Nanobody variants against a histidine-containing phosphotransfer protein

The target is a histidine-containing phosphotransfer protein from Mesangiospermae: MEVGQMQRRLVDYTKSLFMEGFLDAQFLQLQQLQDESNPDFVVEVVSLFFDDSEKLLNDLTMALDQPNVDFKKVDAHVHQLKGSSSSIGAQRVKNACIAFRSFCEEQNIDATLRCLQQVKQEYYLVKNKLETMLRLEQQIVAAGGSIPMIELGF

Starting nanobody, numbered sequentially along the chain: QVQLQESGGGLVQAGGSLRLSCAASGRTFSILAMAWFRQTPGKEREFVAAINWKSGKTLYADSVKGRLTISRGNAKNTVSLQMNVLKPDDTAVYYCAALAGVEGGLFRYWGQGTQVTVSS

Co-folded model of the target and the binder:
């Protein structure tokens, strides 16, 4: 596949992630800070987000599996996940965390368990999409091409 | 976990210059990027400039290109904003922001802000 075709595929894919609300402008700023002297910047940031998020989801699952749920502990974990999602621009995960925190305040265990499943679904969905985007970038770099600048204007 | 402290704001006549500084402090963190935002009353915070901490790559809002310069400061974990040829439209509270890896996640931290006022 030609480099130009790979670049067009990446641009189209990335635009769809913004249009569908998986990513917001915070993520675009991260992409715009990456250059040839630090070509792994976005990968580094995304990797920290993945590692942190999966640890927090594990901790949430364990905390909610207790006979007496400590909603302060659950809320603290959700707050951290909301913060990480906001920082990377993972808009859908952030929004799911907002709802989750509301039910933690109400101490509604059934709603909280449903929110955990929703947050997991949104997280793994955006993780898959980000991994796909990063693989497309790697293909371009391996072919000697540069990663195109993304503009959200049509 | 991370605290940001801005300094260097003040009153200046149009065409003048100011240099803002921001220092990050706290326990166990690594900076990935730092940025400046600004806000006027009744409006949302507006992006001004950012710097990739490792590479030094900079990014600027169109409204400030050529007039404002973001750079790493002389002190550890410090960022500066050199502001030249200031206009009344640059009047705002300027906020420092940091994207940092900390124990427990990836976070964006904000300073308390420093007022810049440009008189005509």
């Amino acid at each position: 596949m030609e480099v130009g075709q790979m670049q067009r595929r990446l641009v189209d894919y990335t635009k769809s992630l913004f249009m569908e609300g998986f990513l917001d402008a915070q993520f675009l700023q991260l992409q715009q800070l990456q250059d040839e002297s630090n070509p792994d910047f976005v990968v580094e940031v995304v990797s920290l987000f993945f590692d942190d998020s999966e640890k927090l989801l594990n901790d949430l699952t364990m905390a909610l599996d207790q006979p007496n749920v400590d909603f302060k502990k659950v809320d603290a974990h959700v707050h951290q996940l909301k913060g990480s999602s906001s920082s990377i621009g993972a808009q859908r995960v952030k929004n799911a965390c907002i709802a989750f925190r509301s039910f933690c305040e109400e101490q509604n265990i059934d709603a909280t368990l449903r929110c955990l499943q929703q947050v997991k679904q949104e997280y793994y969905l955006v993780k898959n999409k980000l991994e796909t985007m990063l693989r497309l970038e790697q293909q371009i770099v391996a072919a000697g091409g540069s990663i195109p600048m993304i503009e959200l204007g049509f | 976990q991370v605290q940001l402290q801005e300094s260097g704001g003040g009153l200046v006549q149009a065409g003048g210059s100011l240099r803002l500084s921001c220092a990050a402090s706290g326990r166990t963190f690594s900076i990935l990027a730092m940025a400046w935002f600004r806000q006027t009353p009744g409006k949302e915070r507006e992006f001004v400039a950012a710097i990739n901490w490792k590479s030094g790559k900079t990014l600027y809002a169109d409204s400030v290109k050529g007039r404002l310069t973001i750079s790493r400061g002389n002190a550890k974990n410090t960022v500066s904003l050199q502001m030249n040829v200031l206009k009344p439209d640059d009047t705002a509270v300027y906020y420092c922001a940091a994207l940092a890896g900390v124990e427990g996640g990836l976070f964006r931290y904000w300073g308390q802000g420093t007022q810049v006022t440009v008189s005509s």

All structures and outcomes here are computed predictions, and none comes from an assay.

The first change is L32P in CDR1, where the leucine only grazes target F41, E44, V45 and L48. Honestly, the L32P variant looks like a step backward in the prediction. The proline does rest against target F41 and V45, so the cost may lie in its rigid backbone and missing amide hydrogen. The starting design remains the reference.

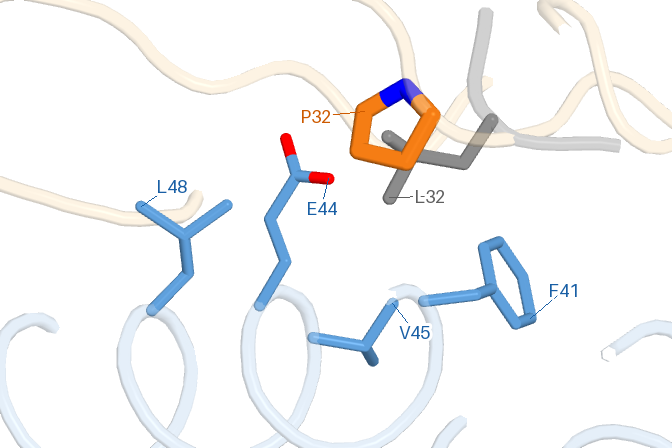
L32P beside target F41, E44, V45 and L48, with the old side chain gray, the new one orange and target residues blue. The close-ups each come from a single predicted structure, whose polar contacts are dashed; some don't hold up in repeat predictions, and the text doesn't count them.

G105R changes a CDR3 glycine that scarcely reaches target D52. With G105R, the binder's predicted hold on the target tightens. The arginine lies against D52 and forms a salt bridge with it, which probably outweighs the nearby positive charge of target K55. This variant becomes the reference.

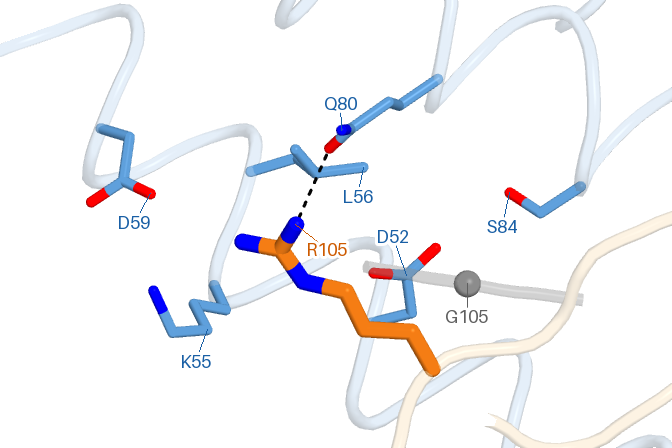
G105R among target D52, K55, L56 and Q80.

N52S, G104S and R105Y come together. In CDR2, N52 contacts target L33 and F41 and hydrogen-bonds to N38 and the L33 backbone. In CDR3, G104 skims target L48, D51 and D52, and R105 pairs with D52. These changes are expected to weaken the complex.

Binder S52 keeps only the bond to target N38, while S104 bonds to target D52. Y105 bonds to D52 through its backbone, contacts target L56 and Q80, and bonds to Q80. Elsewhere, binder F107 shifts from target Q80 to S87. The new bonds may not repay the lost salt bridge and CDR2 contacts, though no single change can be blamed. None is kept.

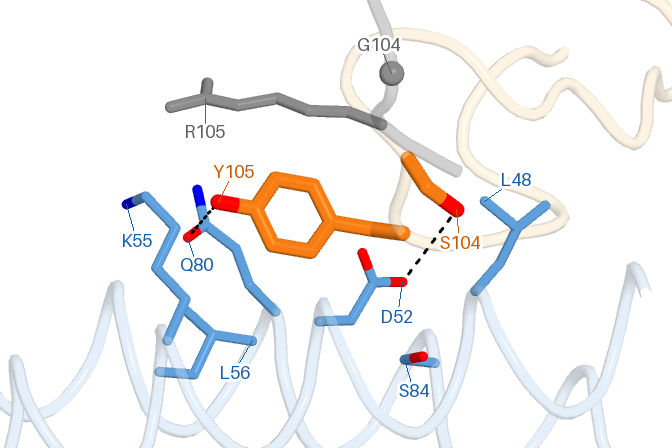
R105Y and G104S near target D52, L56 and Q80, with the old binder laid onto the new pose.

R108W replaces a CDR3 arginine that hydrogen-bonds to target Q26 and leans on S87. Following R108W, the modelled complex shows severely impaired binding. The tryptophan gives up Q26 but stays against S87, forming backbone hydrogen bonds there. These contacts do not explain so large a drop, although the bulky double ring may be hard to accommodate. The reference keeps R108.

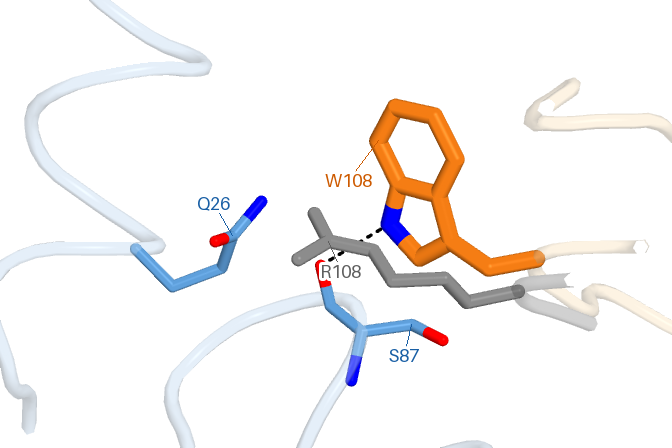
R108W with target Q26 and S87.

Variant K54R alters a CDR2 lysine resting against target N38; predicted affinity roughly matches the reference. The arginine forms a salt bridge with target E44 in place of the N38 contact. The exchange may be about even, since pairing charges also means stripping water from them. The change is not carried forward.

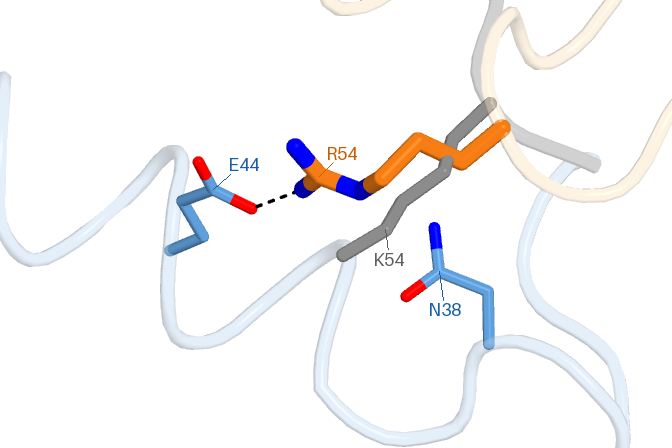
K54R with target N38 and E44.

The next variant combines S55N, K57F and R105Y. In CDR2, S55 lightly touches target L33, D35, S37 and N38, while K57 lies along target L33 and D35 and bonds to the Q32 backbone. R105 holds its salt bridge to target D52. Predicted affinity for this variant goes down sharply.

Binder N55 bonds to target D35 and S37, and F57 keeps the lysine's packing without its hydrogen bond. Y105 spreads over target D52, K55, L56 and Q80 and bonds to K55. Meanwhile, binder N52 loses its packing on target L33 and its bond to N38. Both R105Y variants lose the salt bridge and disturb binder position 52, so either could contribute. The reference stands.

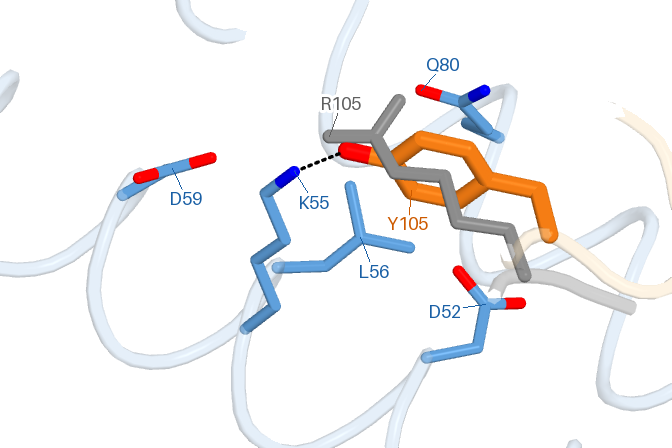
R105Y among target D52, K55, L56 and Q80.

G104V changes the CDR3 glycine at the edge of target L48, D51 and D52. In the prediction, the G104V variant looks like a step backward. The valine gets no firmer purchase on those residues, and binder F107 loses contact with target Q80. A branched side chain probably restricts the loop while offering nothing in return. G104 stays.

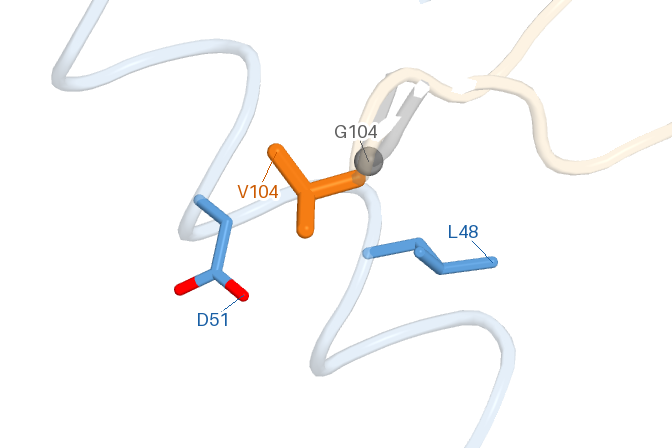
G104V beside target L48 and D51.

R108H returns to the arginine that bonds to target Q26 and contacts S87. With R108H, the computed hold on the target is essentially unchanged. The histidine only brushes S87, and binder A33 gains contact with target F41. The Q26 bond thus seems dispensable, which makes its loss an unlikely explanation for the tryptophan result. The change is not kept.

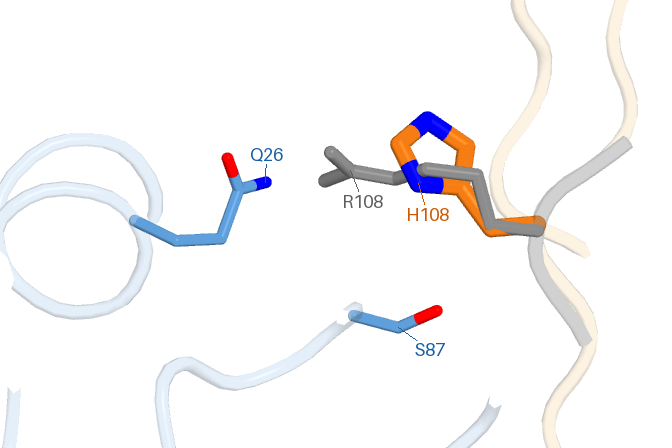
R108H with target Q26 and S87.

K57M replaces the lysine that lies along target L33 and D35 and bonds to the Q32 backbone. Note: K57M is expected to leave the complex about as strong as before. Methionine preserves the packing and drops the hydrogen bond, suggesting that neither the bond nor the charge is essential. The reference retains K57.

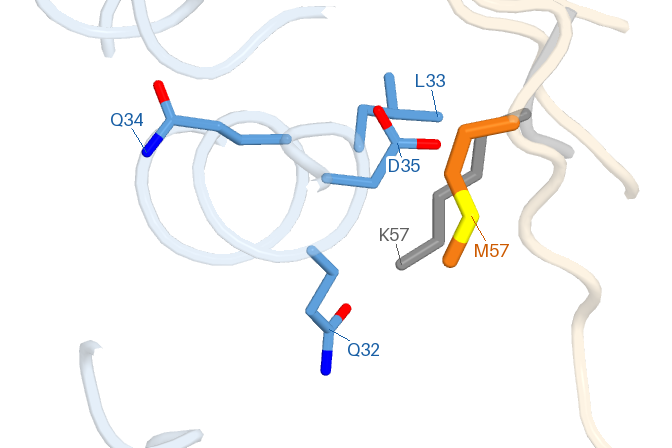
K57M along target Q32, L33, Q34 and D35.

A33T changes a CDR1 alanine that only just reaches target L33 and F41. Following A33T, the modelled complex shows improved binding. The threonine settles against both residues, probably filling a small gap on this hydrophobic surface. The gain comes even though binder L99 loses contact with target V45 and R108 loses its bond to target Q26. The reference now carries A33T and G105R.

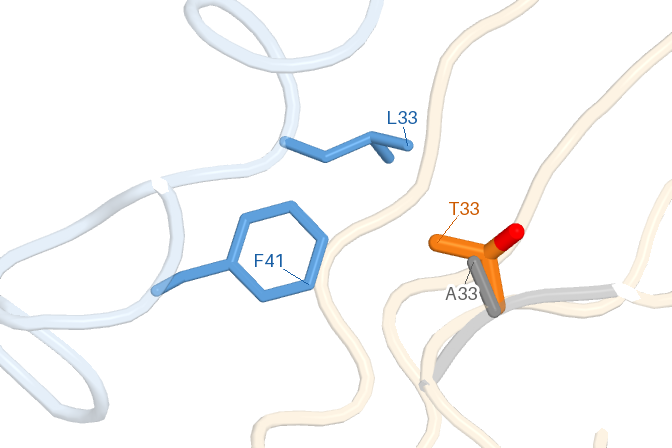
A33T beside target L33 and F41.

Another variant brings together L32Y, G101A and R108Y. In the reference, L32 contacts target E44, G101 skims target L48, and R108 makes only faint contact with target Q26 and S87. Predicted affinity increases relative to the reference.

Binder Y32 covers target F41, V45 and L48, A101 still hardly meets L48, and Y108 rests on target S87. Binder F107 gains contact with target G83, while N52 loses its bond to target N38 and L106 leaves target V45 and L48. An aromatic ring on the hydrophobic helix face is a plausible source of the gain, but its share is not isolated. All three changes join the reference.

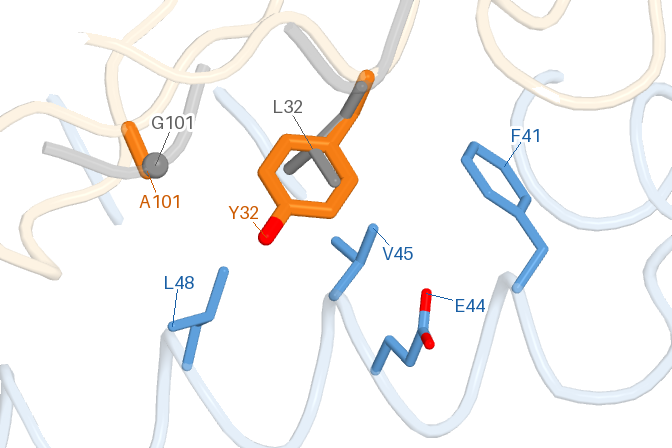
L32Y and G101A near target F41, E44, V45 and L48.

G104S now appears alone, at a glycine in marginal contact with target L48 and D52. Predicted affinity for the G104S variant stays about the same. The serine is just as peripheral, without the D52 bond it makes in the earlier combination. The loop may tolerate a small, unbranched side chain more readily than valine. The glycine is retained.

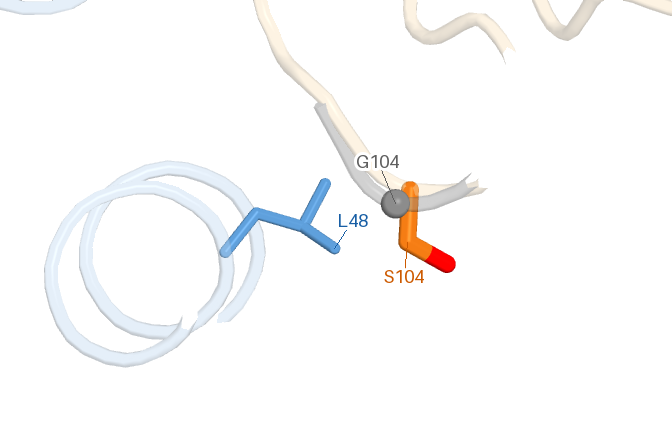
G104S beside target L48.

I51V shortens a CDR2 isoleucine that grazes target L33. Honestly, the I51V variant looks like a wash in the prediction. The valine touches L33 just as lightly, so the missing carbon probably does little at the interface. The reference is unchanged.

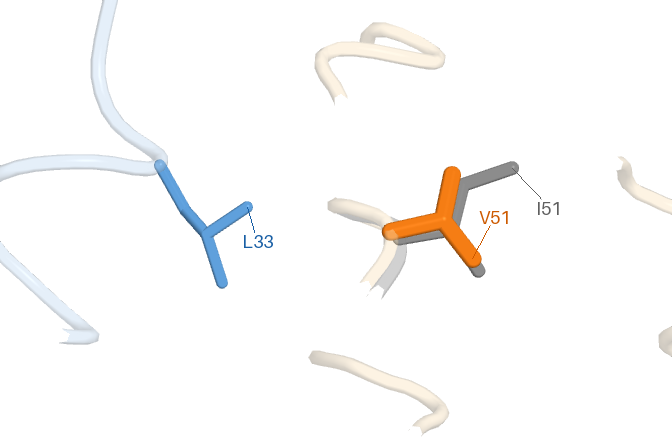
I51V beside target L33.

Y32T, A50L and G104P span all three CDRs. Y32 covers target F41, V45 and L48, A50 sits against target L33, and G104 skims target L48 and D52. With these changes, the predicted hold on the target loosens drastically. The binder cannot be placed reliably, so there are no new contacts to read. Loss of the ring, crowding at position 50 and a stiffened CDR3 are all possible causes. None of the changes is kept.

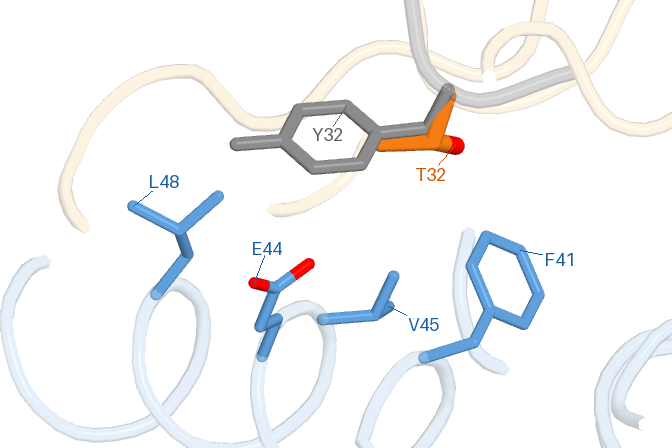
Y32T near target F41, E44, V45 and L48, with the variant laid onto the earlier design's pose.

K57N revisits the lysine that contacts target L33 and D35 and bonds to the Q32 backbone. K57N is expected to leave the strength of the complex much the same. The asparagine bonds to the backbones of target Q32 and L33 and still touches D35, while binder F107 gains contact with target H79. Polar contact seems to make up for reduced packing. K57 stays.

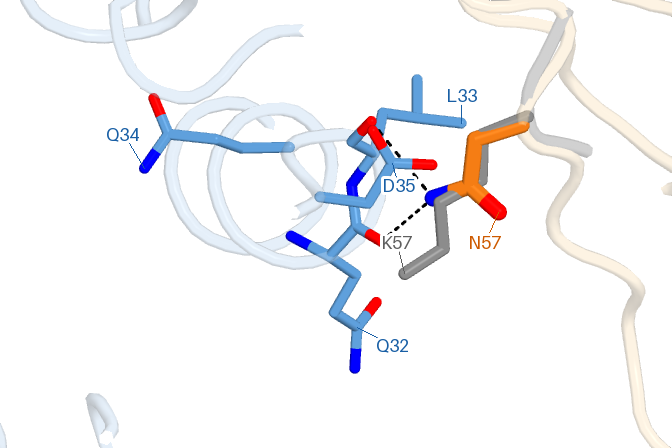
K57N along target Q32, L33, Q34 and D35.

Y32I, K54R and R105L are tried together. Y32 lies across target F41, V45 and L48, and K54 brushes target N38. R105 contacts target D52 and Q80, with a salt bridge to the first and a hydrogen bond to the second. Following these changes, the modelled complex shows impaired binding.

Binder I32 reaches only target F41, and L105 touches target D52 without either polar interaction. R54 bonds to target N38 and pairs with E44. Binder L106 gains target L48 and F49, while F107 loses target G83. Since K54R alone is neutral in an earlier reference, the loss more likely comes from position 32, position 105 or both. The reference stands.

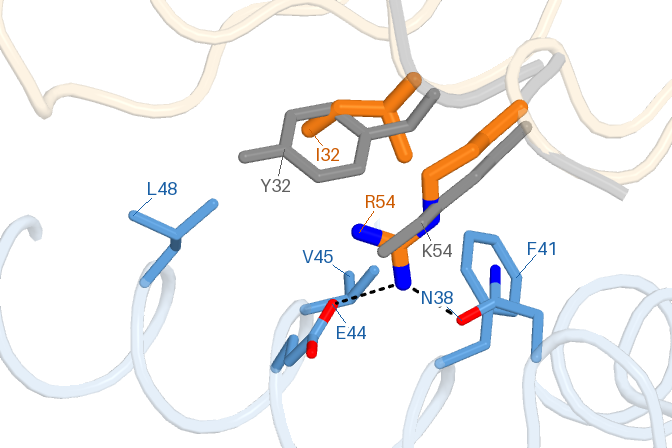
Y32I and K54R near target N38, F41, E44, V45 and L48.

The best design overall carries L32Y, A33T, G101A, G105R and R108Y. It is predicted to bind far better than the start, with a confidently modelled interface.

Final sequence: QVQLQESGGGLVQAGGSLRLSCAASGRTFSIYTMAWFRQTPGKEREFVAAINWKSGKTLYADSVKGRLTISRGNAKNTVSLQMNVLKPDDTAVYYCAALAAVEGRLFYYWGQGTQVTVSS

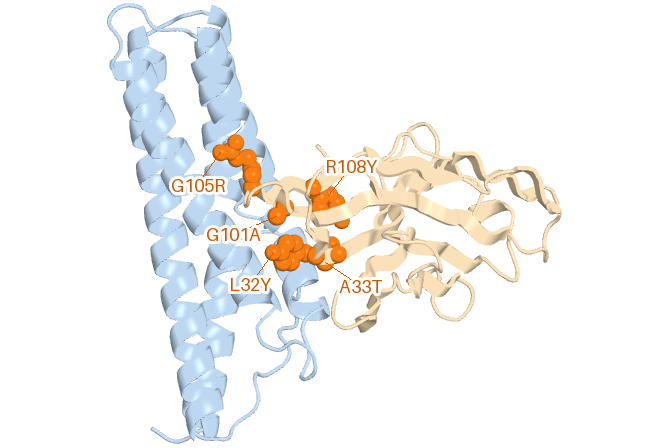
The whole final complex, with the target pale blue, the binder pale orange and side chains that differ from the start as orange spheres.

The predictions favor a binder that covers the target's hydrophobic L33, F41, V45 and L48 and offers a positive charge to its D52. The clearest evidence is for binder T33, a compact side chain against L33 and F41, and R105, which pairs with D52, because each helps as a single change. Binder Y32 across F41, V45 and L48 and Y108 on target S87 are supported only as a group with A101.

Unchanged residues carry the rest of the modelled interface. Binder F47, A50, N52, K57 and L59 line the target from Q29 to D35, with N52 bonding to the L33 backbone. Binder L99 meets target V45 and S87, and F107 meets target Q80 and G83. There is latitude for methionine or asparagine at binder position 57, valine at 51, arginine at 54 and histidine at 108, none with a predicted gain.

The predictions favor glycine or serine at binder position 104, and disfavor valine there, proline at 32 and tryptophan at 108. They also disfavor every tested combination that removes R105 or Y32, even when new hydrogen bonds appear elsewhere.